# Designing a minibinder against Ferredoxin-1

Target, Ferredoxin-1: MAFVVTDNCIKCKYTDCVEVCPVDCFYEGPNFLVIHPDECIDCALCEPECPAQAIFSEDEVPEDMQEFIQLNAELAEVWPNITEKKDPLPDAEDWDGVKGKLQHLER

Starting binder, 90 residues: SHKHLKILEELIDYLEEFVKNLPKDTRKELERLLSKHRNAIELMKKYSEERQKEIVLEMIEAIRIIFGDYTDDEALDKRILRFYERVENA

Computed backbone of the complex, before any changes:
């Protein structure tokens, strides 16, 4: 069972999770991160490291965010791999905690 | 204590020496990955022994696949598999 990056990561992109992933299974878009579900080893190390609290085990993903499970799988096949922590997006603190950010996702 | 993590650490120690014989670009990438695995050992000390075993088995298999992609060394692959078996039987 894999971990999934969900809504609050959009427009924040803190990347603290990337630093602790032992298998480099994170992939990055312009304003979001995703986890490759087949590469993820279910170690849970990334979950507590996300300042936006956007990362859940697949079976714990909130009911209103279930679409992120498939979104992570799809984008991980097309987005580039990210292996080292980067600075958060410039306005991350303004967007942290804002709901319904899928409409702002940049592909 | 932490018998599964100690076996993984031994594998990481072995692989850190092995990669010194690889071309520069490959060595740098594998050293970075091994450093991440070593850091993960410290974070996993908070997990139960059963959970540690589960994750270590998956980590060794991931290491095996990654090193196979970079090195294509059958003797190395068999050595990594022996570490997997040690964790499995521990």
């Amino acid at each position: 069972m894999a971990f999934v990056v969900t809504d609050n990561c959009i427009k924040c992109k803190y990347t603290d999770c990337v630093e602790v992933c032992p298998v480099d299974c994170f992939y990055e878009g312009p304003n979001f991160l995703v986890i490759h579900p087949d590469e993820c080893i279910d170690c849970a190390l990334c979950e507590p490291e996300c300042p936006a609290q956007a990362i859940f085990s697949e079976d714990e993903v909130p009911e209103d965010m279930q679409e992120f499970i498939q979104l992570n799988a799809e984008l991980a096949e097309v987005w580039p791999n990210i292996t080292e922590k980067k600075d958060p997006l410039p306005d991350a603190e303004d967007w942290d905690g804002v709901k319904g950010k899928l409409q702002h996702l940049e592909r | 204590s932490h018998k599964h993590l100690k076996i993984l650490e031994e594998l990481i120690d072995y692989l850190e020496e092995f990669v010194k014989n690889l071309p520069k670009d490959t060595r740098k990438e594998l050293e970075r990955l091994l450093s991440k695995h070593r850091n993960a050992i410290e974070l996993m000390k908070k997990y139960s022994e059963e959970r540690q075993k589960e994750i270590v088995l998956e980590m060794i298999e991931a290491i095996r696949i990654i090193f196979g992609d970079y090195t294509d060394d059958e003797a190395l692959d068999k050595r990594i598999l022996r570490f997997y078996e040690r964790v499995e039987n521990a």

The target site comprises helical residues V18 to V20 and loop residues C21 to D24, I41 to L45, T83 and E84. It mixes nonpolar side chains with acidic ones.

All structures and binding outcomes here are computer predictions, not measurements. Each variant is compared with the template, the best design so far. The first template is the starting binder, which has no reliably modelled position on the target.

## 1. Position 39

Once N to L at position 39 is adopted, the binder is predicted to hold the target more tightly. The new leucine, in binder helix 2, rests against target V20. A nonpolar partner plausibly suits that valine better than an amide does, though the uncertain starting pose prevents a comparison of contacts. This variant becomes the template.

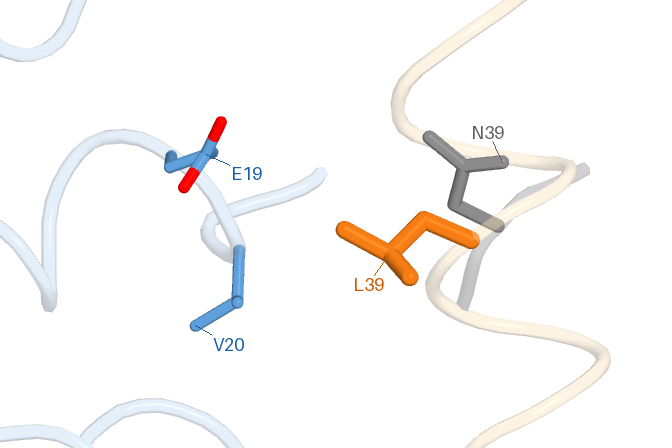
N to L at position 39 near target E19 and V20, with the old side chain gray, the new one orange and target residues blue. Only one of the repeated predictions is pictured each time, with dashes for its possible hydrogen bonds; the text follows the consensus of the predictions, so the two can differ.

## 2. Position 37

With H to Q at position 37 in place, the binder is predicted to outperform the template. Histidine in helix 2 only leans on target P22, whereas glutamine also hydrogen-bonds to its backbone, a likely source of the gain. Binder A40 and A62 pick up target P22 and V23, respectively, while binder R32 leaves target D24 and T83 for a salt bridge with E84. The replacement is kept.

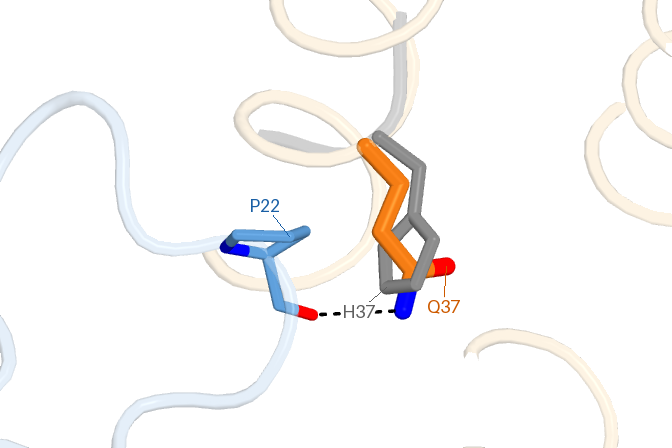
H to Q at position 37, beside target P22.

## 3. Position 47

The predicted effect of Y to W at position 47 is a decrease in binding. This loop tyrosine hydrogen-bonds to the backbone of target C43, which tryptophan merely lies against. Binder Q37, L43 and M44 also lose their packing on target P22, V20 and L45, respectively. The larger ring, lacking a hydroxyl, probably fits less well. The template stands.

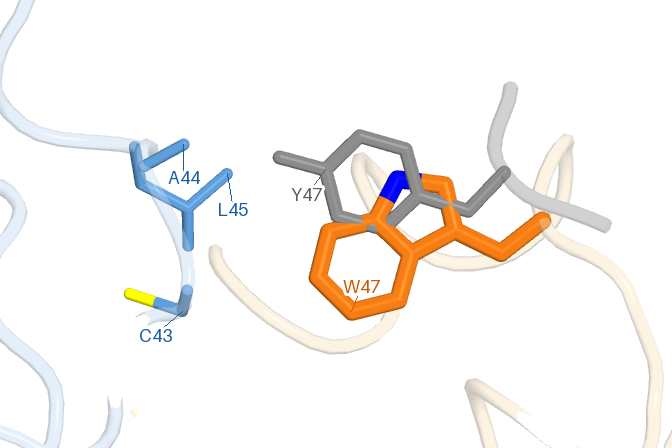
Y to W at position 47, near target C43, A44 and L45.

## 4. Position 33

As for L to V at position 33, the modelled binder ends up binding worse. Leucine in helix 2 grazes target P22 and D24, and valine reaches only D24. Binder Q37 stops packing on target P22, while binder R32 and L39 gain packing on target T83 and V20. These mixed changes offer no clear explanation. Leucine stays.

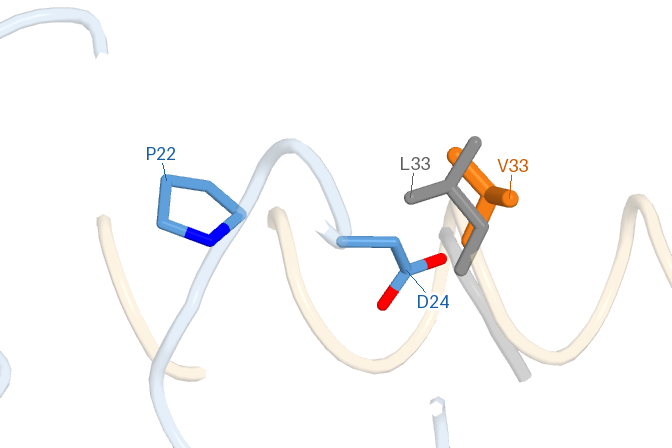
L to V at position 33, near target P22 and D24.

## 5. Positions 46, 55 and 66

For K to P at position 46, I to V at position 55 and I to K at position 66, the computed verdict is better binding. Loop position 46 has no lasting target contact either way. In helix 3, V55 sits against target C43 as isoleucine did, and K66 gives up a faint touch on target V23. Binder L39 gains packing on target V20, while binder Q37 loses it on P22. No single replacement can be credited, and all three enter the template.

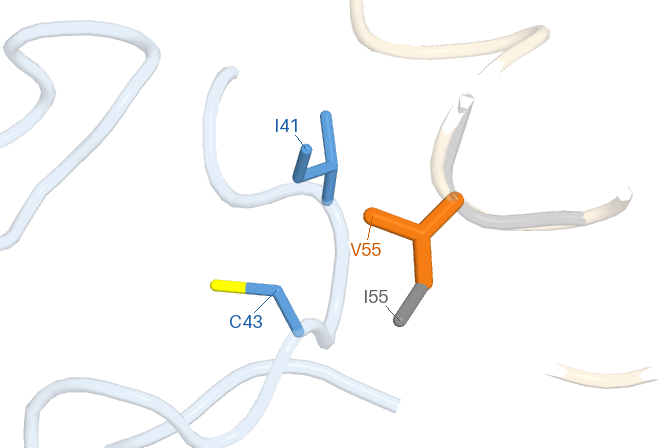
I to V at position 55, near target I41 and C43.

## 6. Position 40

A to N at position 40 seems to diminish predicted affinity. Alanine in helix 2 nestles against target P22; asparagine instead hydrogen-bonds to the target's V20 backbone and contacts L45. Binder L39 loses target V20, binder R32 moves from target E84 to D24 and T83, and binder K36 gains a bond to the target's C21 backbone. The new polar contacts apparently cannot repay the disturbed nonpolar fit, and alanine stays.

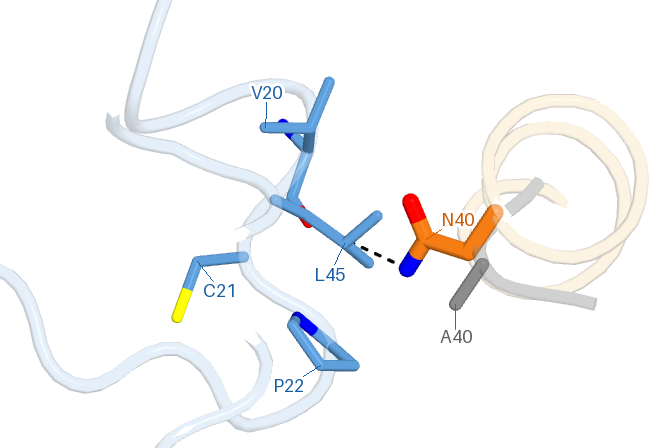
A to N at position 40, among target V20, C21, P22 and L45.

## 7. Position 47

Once Y to S at position 47 is made, the binder is expected to hold the target more loosely. The hydrogen bond to the backbone of target C43 disappears, and nothing replaces it. Serine has a hydroxyl but little reach, while tryptophan has reach but no hydroxyl, so this loop position probably needs both. The template keeps tyrosine.

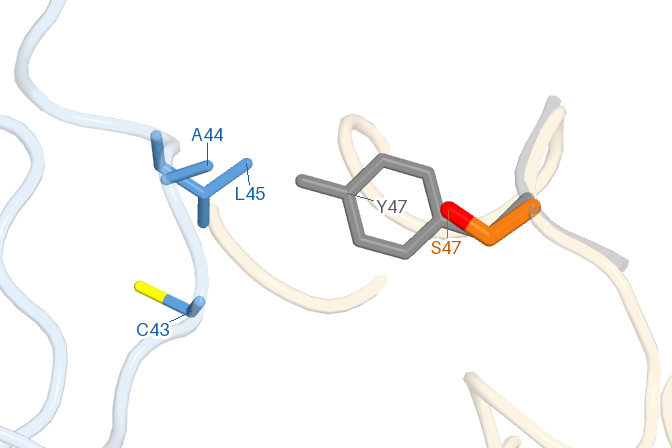
Y to S at position 47, near target C43, A44 and L45.

## 8. Positions 26 and 35

With T to V at position 26 and S to G at position 35 in place, the binder outperforms the template in the prediction. Neither helix 2 position touches the target consistently, before or after, so contacts do not explain the gain. Both replacements are carried forward, their separate effects unknown.

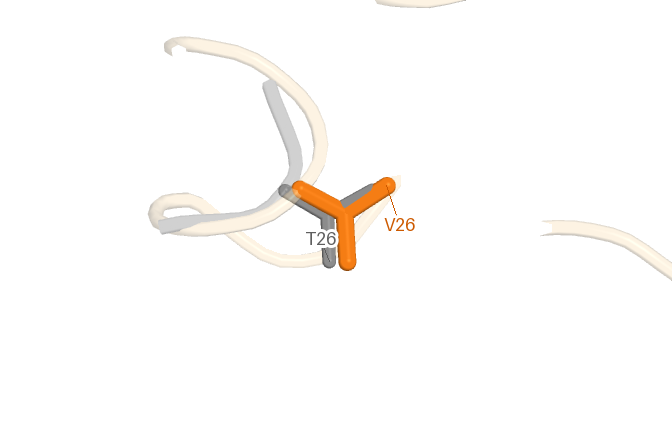
T to V at position 26, with no target residue close enough to draw.

## 9. Positions 32 and 51

The predicted effect of R to L at position 32 with R to F at position 51 is a large decrease in binding. In this template, R32 on helix 2 forms a salt bridge with target D24 and lies against T83 and E84; leucine keeps only the packing. On helix 3, R51 hydrogen-bonds to the backbone of target D42, whereas phenylalanine rests on C43.

Binder K36 also loses its bond to the target's V18 backbone. New contacts from binder Y47 to target L45 and binder K66 to target D24 do not rescue the variant. Removing positive charges and hydrogen-bond donors beside an acidic surface is a plausible cause, though the blame cannot be divided. Both arginines stay.

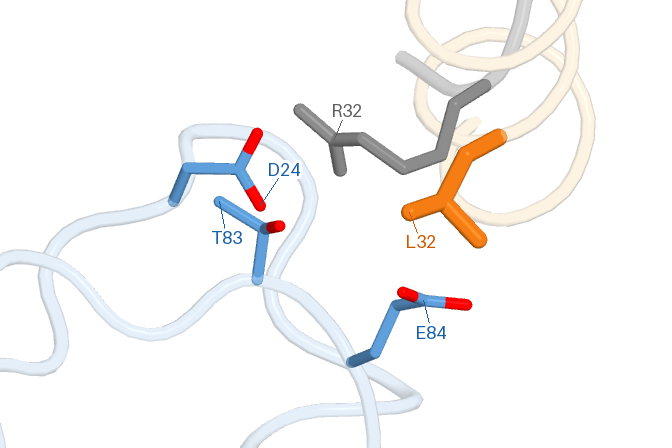
R to L at position 32, near target D24, T83 and E84.

## 10. Position 88

As for E to K at position 88, the binder is predicted to bind about as well as before. This helix 4 position makes no lasting target contact with either charge, which may explain the indifference. The template is unchanged.

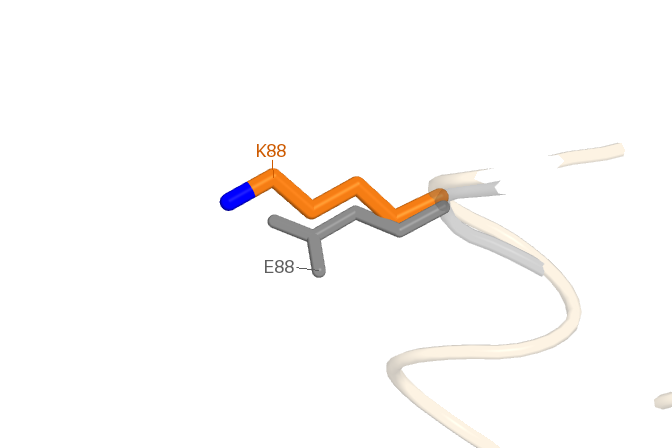
E to K at position 88, with no target residue close enough to draw.

## 11. Positions 36, 39 and 43

For K to Y at position 36, L to R at position 39 and L to I at position 43, the computed verdict is far worse binding. All three lie in helix 2. Binder K36 hydrogen-bonds to the backbones of target V18 and T83, lies against E19 and forms a salt bridge with D24. Both leucines cover target V20, and L43 also meets L45.

In the variant, the binder shifts. Its Y36 lies on target F3, C43 and A44, its R39 brushes target D42, and its I43 meets target I41. Binder A40 and M44 lose target P22 and L45. Polar and nonpolar anchors vanish together, so no one replacement can be blamed. None is kept.

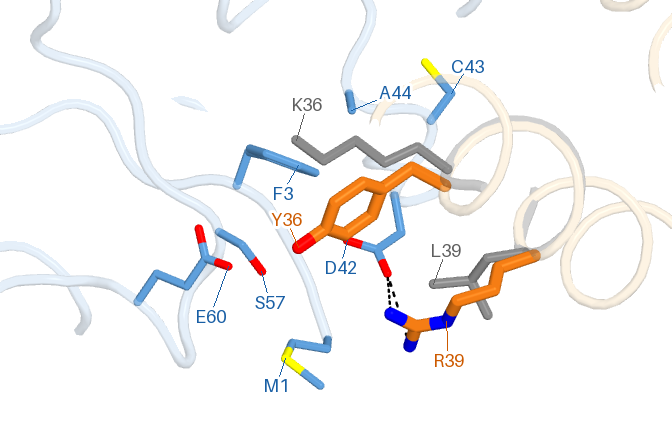
K to Y at position 36 and L to R at position 39, with the old binder laid onto the new pose near target F3, D42, C43 and A44.

## 12. Position 33

L to V at position 33, on the current template, seems to leave predicted affinity intact. Again the shorter side chain loses a light touch on target P22 and keeps one on D24, and this time binder L43 slips off target L45. The earlier penalty evidently depends on context, but valine helps in neither setting. Leucine remains.

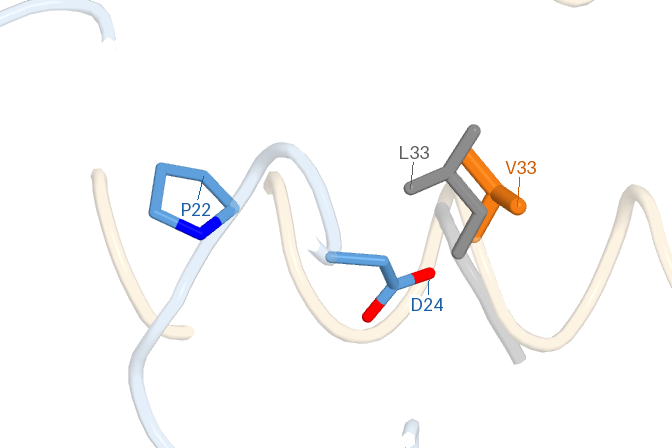
L to V at position 33, beside target P22 and D24.

## 13. Positions 32 and 39

Once R to K at position 32 and L to Y at position 39 are made, the binder is predicted to hold the target more loosely. Lysine hydrogen-bonds to target T83 and pairs with E84, abandoning arginine's salt bridge with D24. Tyrosine covers target V20 as leucine did, while binder K36 loses its packing on target E19. Either the shorter cation or the bulkier ring could be responsible. The template stands.

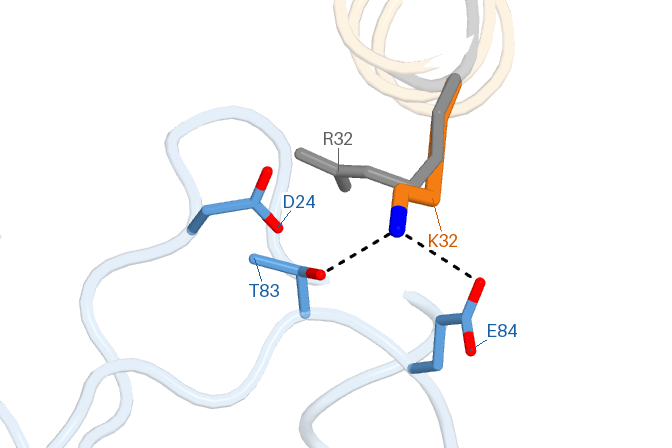
R to K at position 32, near target D24, T83 and E84.

## 14. Position 79

With R to E at position 79 in place, the binder roughly matches the template in predicted binding. Neither side chain keeps contact with the target, so charge again appears to matter little on helix 4. The replacement is not carried forward.

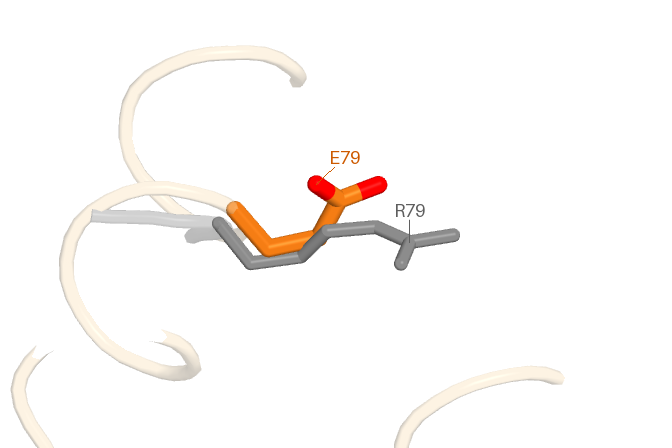
R to E at position 79, with no target residue close enough to draw.

## 15. Position 36

The predicted effect of K to F at position 36 is a large decrease in binding. Phenylalanine can supply neither lysine's salt bridge with target D24 nor its hydrogen bonds to the V18 and T83 backbones. It settles on target V20, and the binder adopts a different pose. This isolated replacement, consistent with the variant carrying tyrosine here, suggests that lysine's charged tip holds helix 2 in place. Lysine stays.

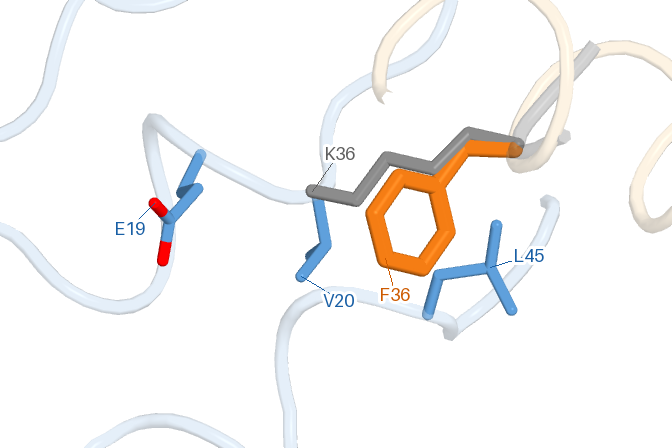
K to F at position 36, with the old binder laid onto the new pose near target E19, V20 and L45.

## 16. Position 12

As for I to V at position 12, the modelled binder ends up binding better. This helix 1 position has no lasting target contact in either form, so the interface offers no explanation. The variant becomes the template.

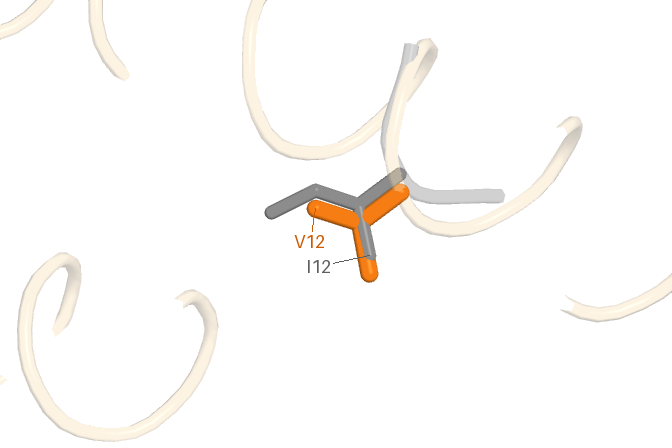
I to V at position 12, with no target residue close enough to draw.

## What the predictions favor

Variant 16 is the best overall, with a confidently modelled interface and far better predicted binding than the start. It carries V12, V26, G35, Q37, L39, P46, V55 and K66.

Final binder: SHKHLKILEELVDYLEEFVKNLPKDVRKELERLLGKQRLAIELMKPYSEERQKEVVLEMIEAIRIKFGDYTDDEALDKRILRFYERVENA

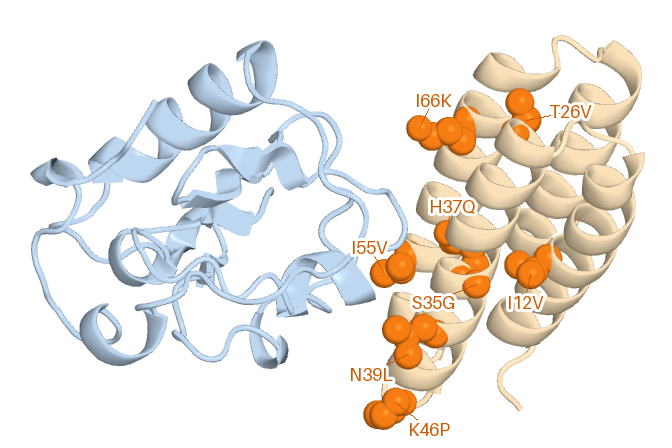
The final complex, with the target pale blue, the binder pale orange and side chains that differ from the start as orange spheres.

The predictions favor long, positive side chains on helix 2 facing target D24 and the T83 backbone. The evidence is strongest for binder K36, while R32 was changed only alongside other positions. Binder E29 sits near target D24, a possible repulsion that remains untested.

Beside these charges, the target favors a nonpolar face: binder L39 and L43 over target V20, binder L43 and M44 on target L45, and a small A40 against target P22. From helix 3, binder V55, E58, M59 and A62 pack against target C43, I41, P22 and V23, respectively. Hydrogen-bond donors with enough reach complete the interface, with binder Q37, Y47 and R51 meeting the backbones of target P22, C43 and D42, respectively.

The predictions argue against an aromatic ring at binder position 36, asparagine at 40, tryptophan or serine at 47, and making 32 and 51 nonpolar together.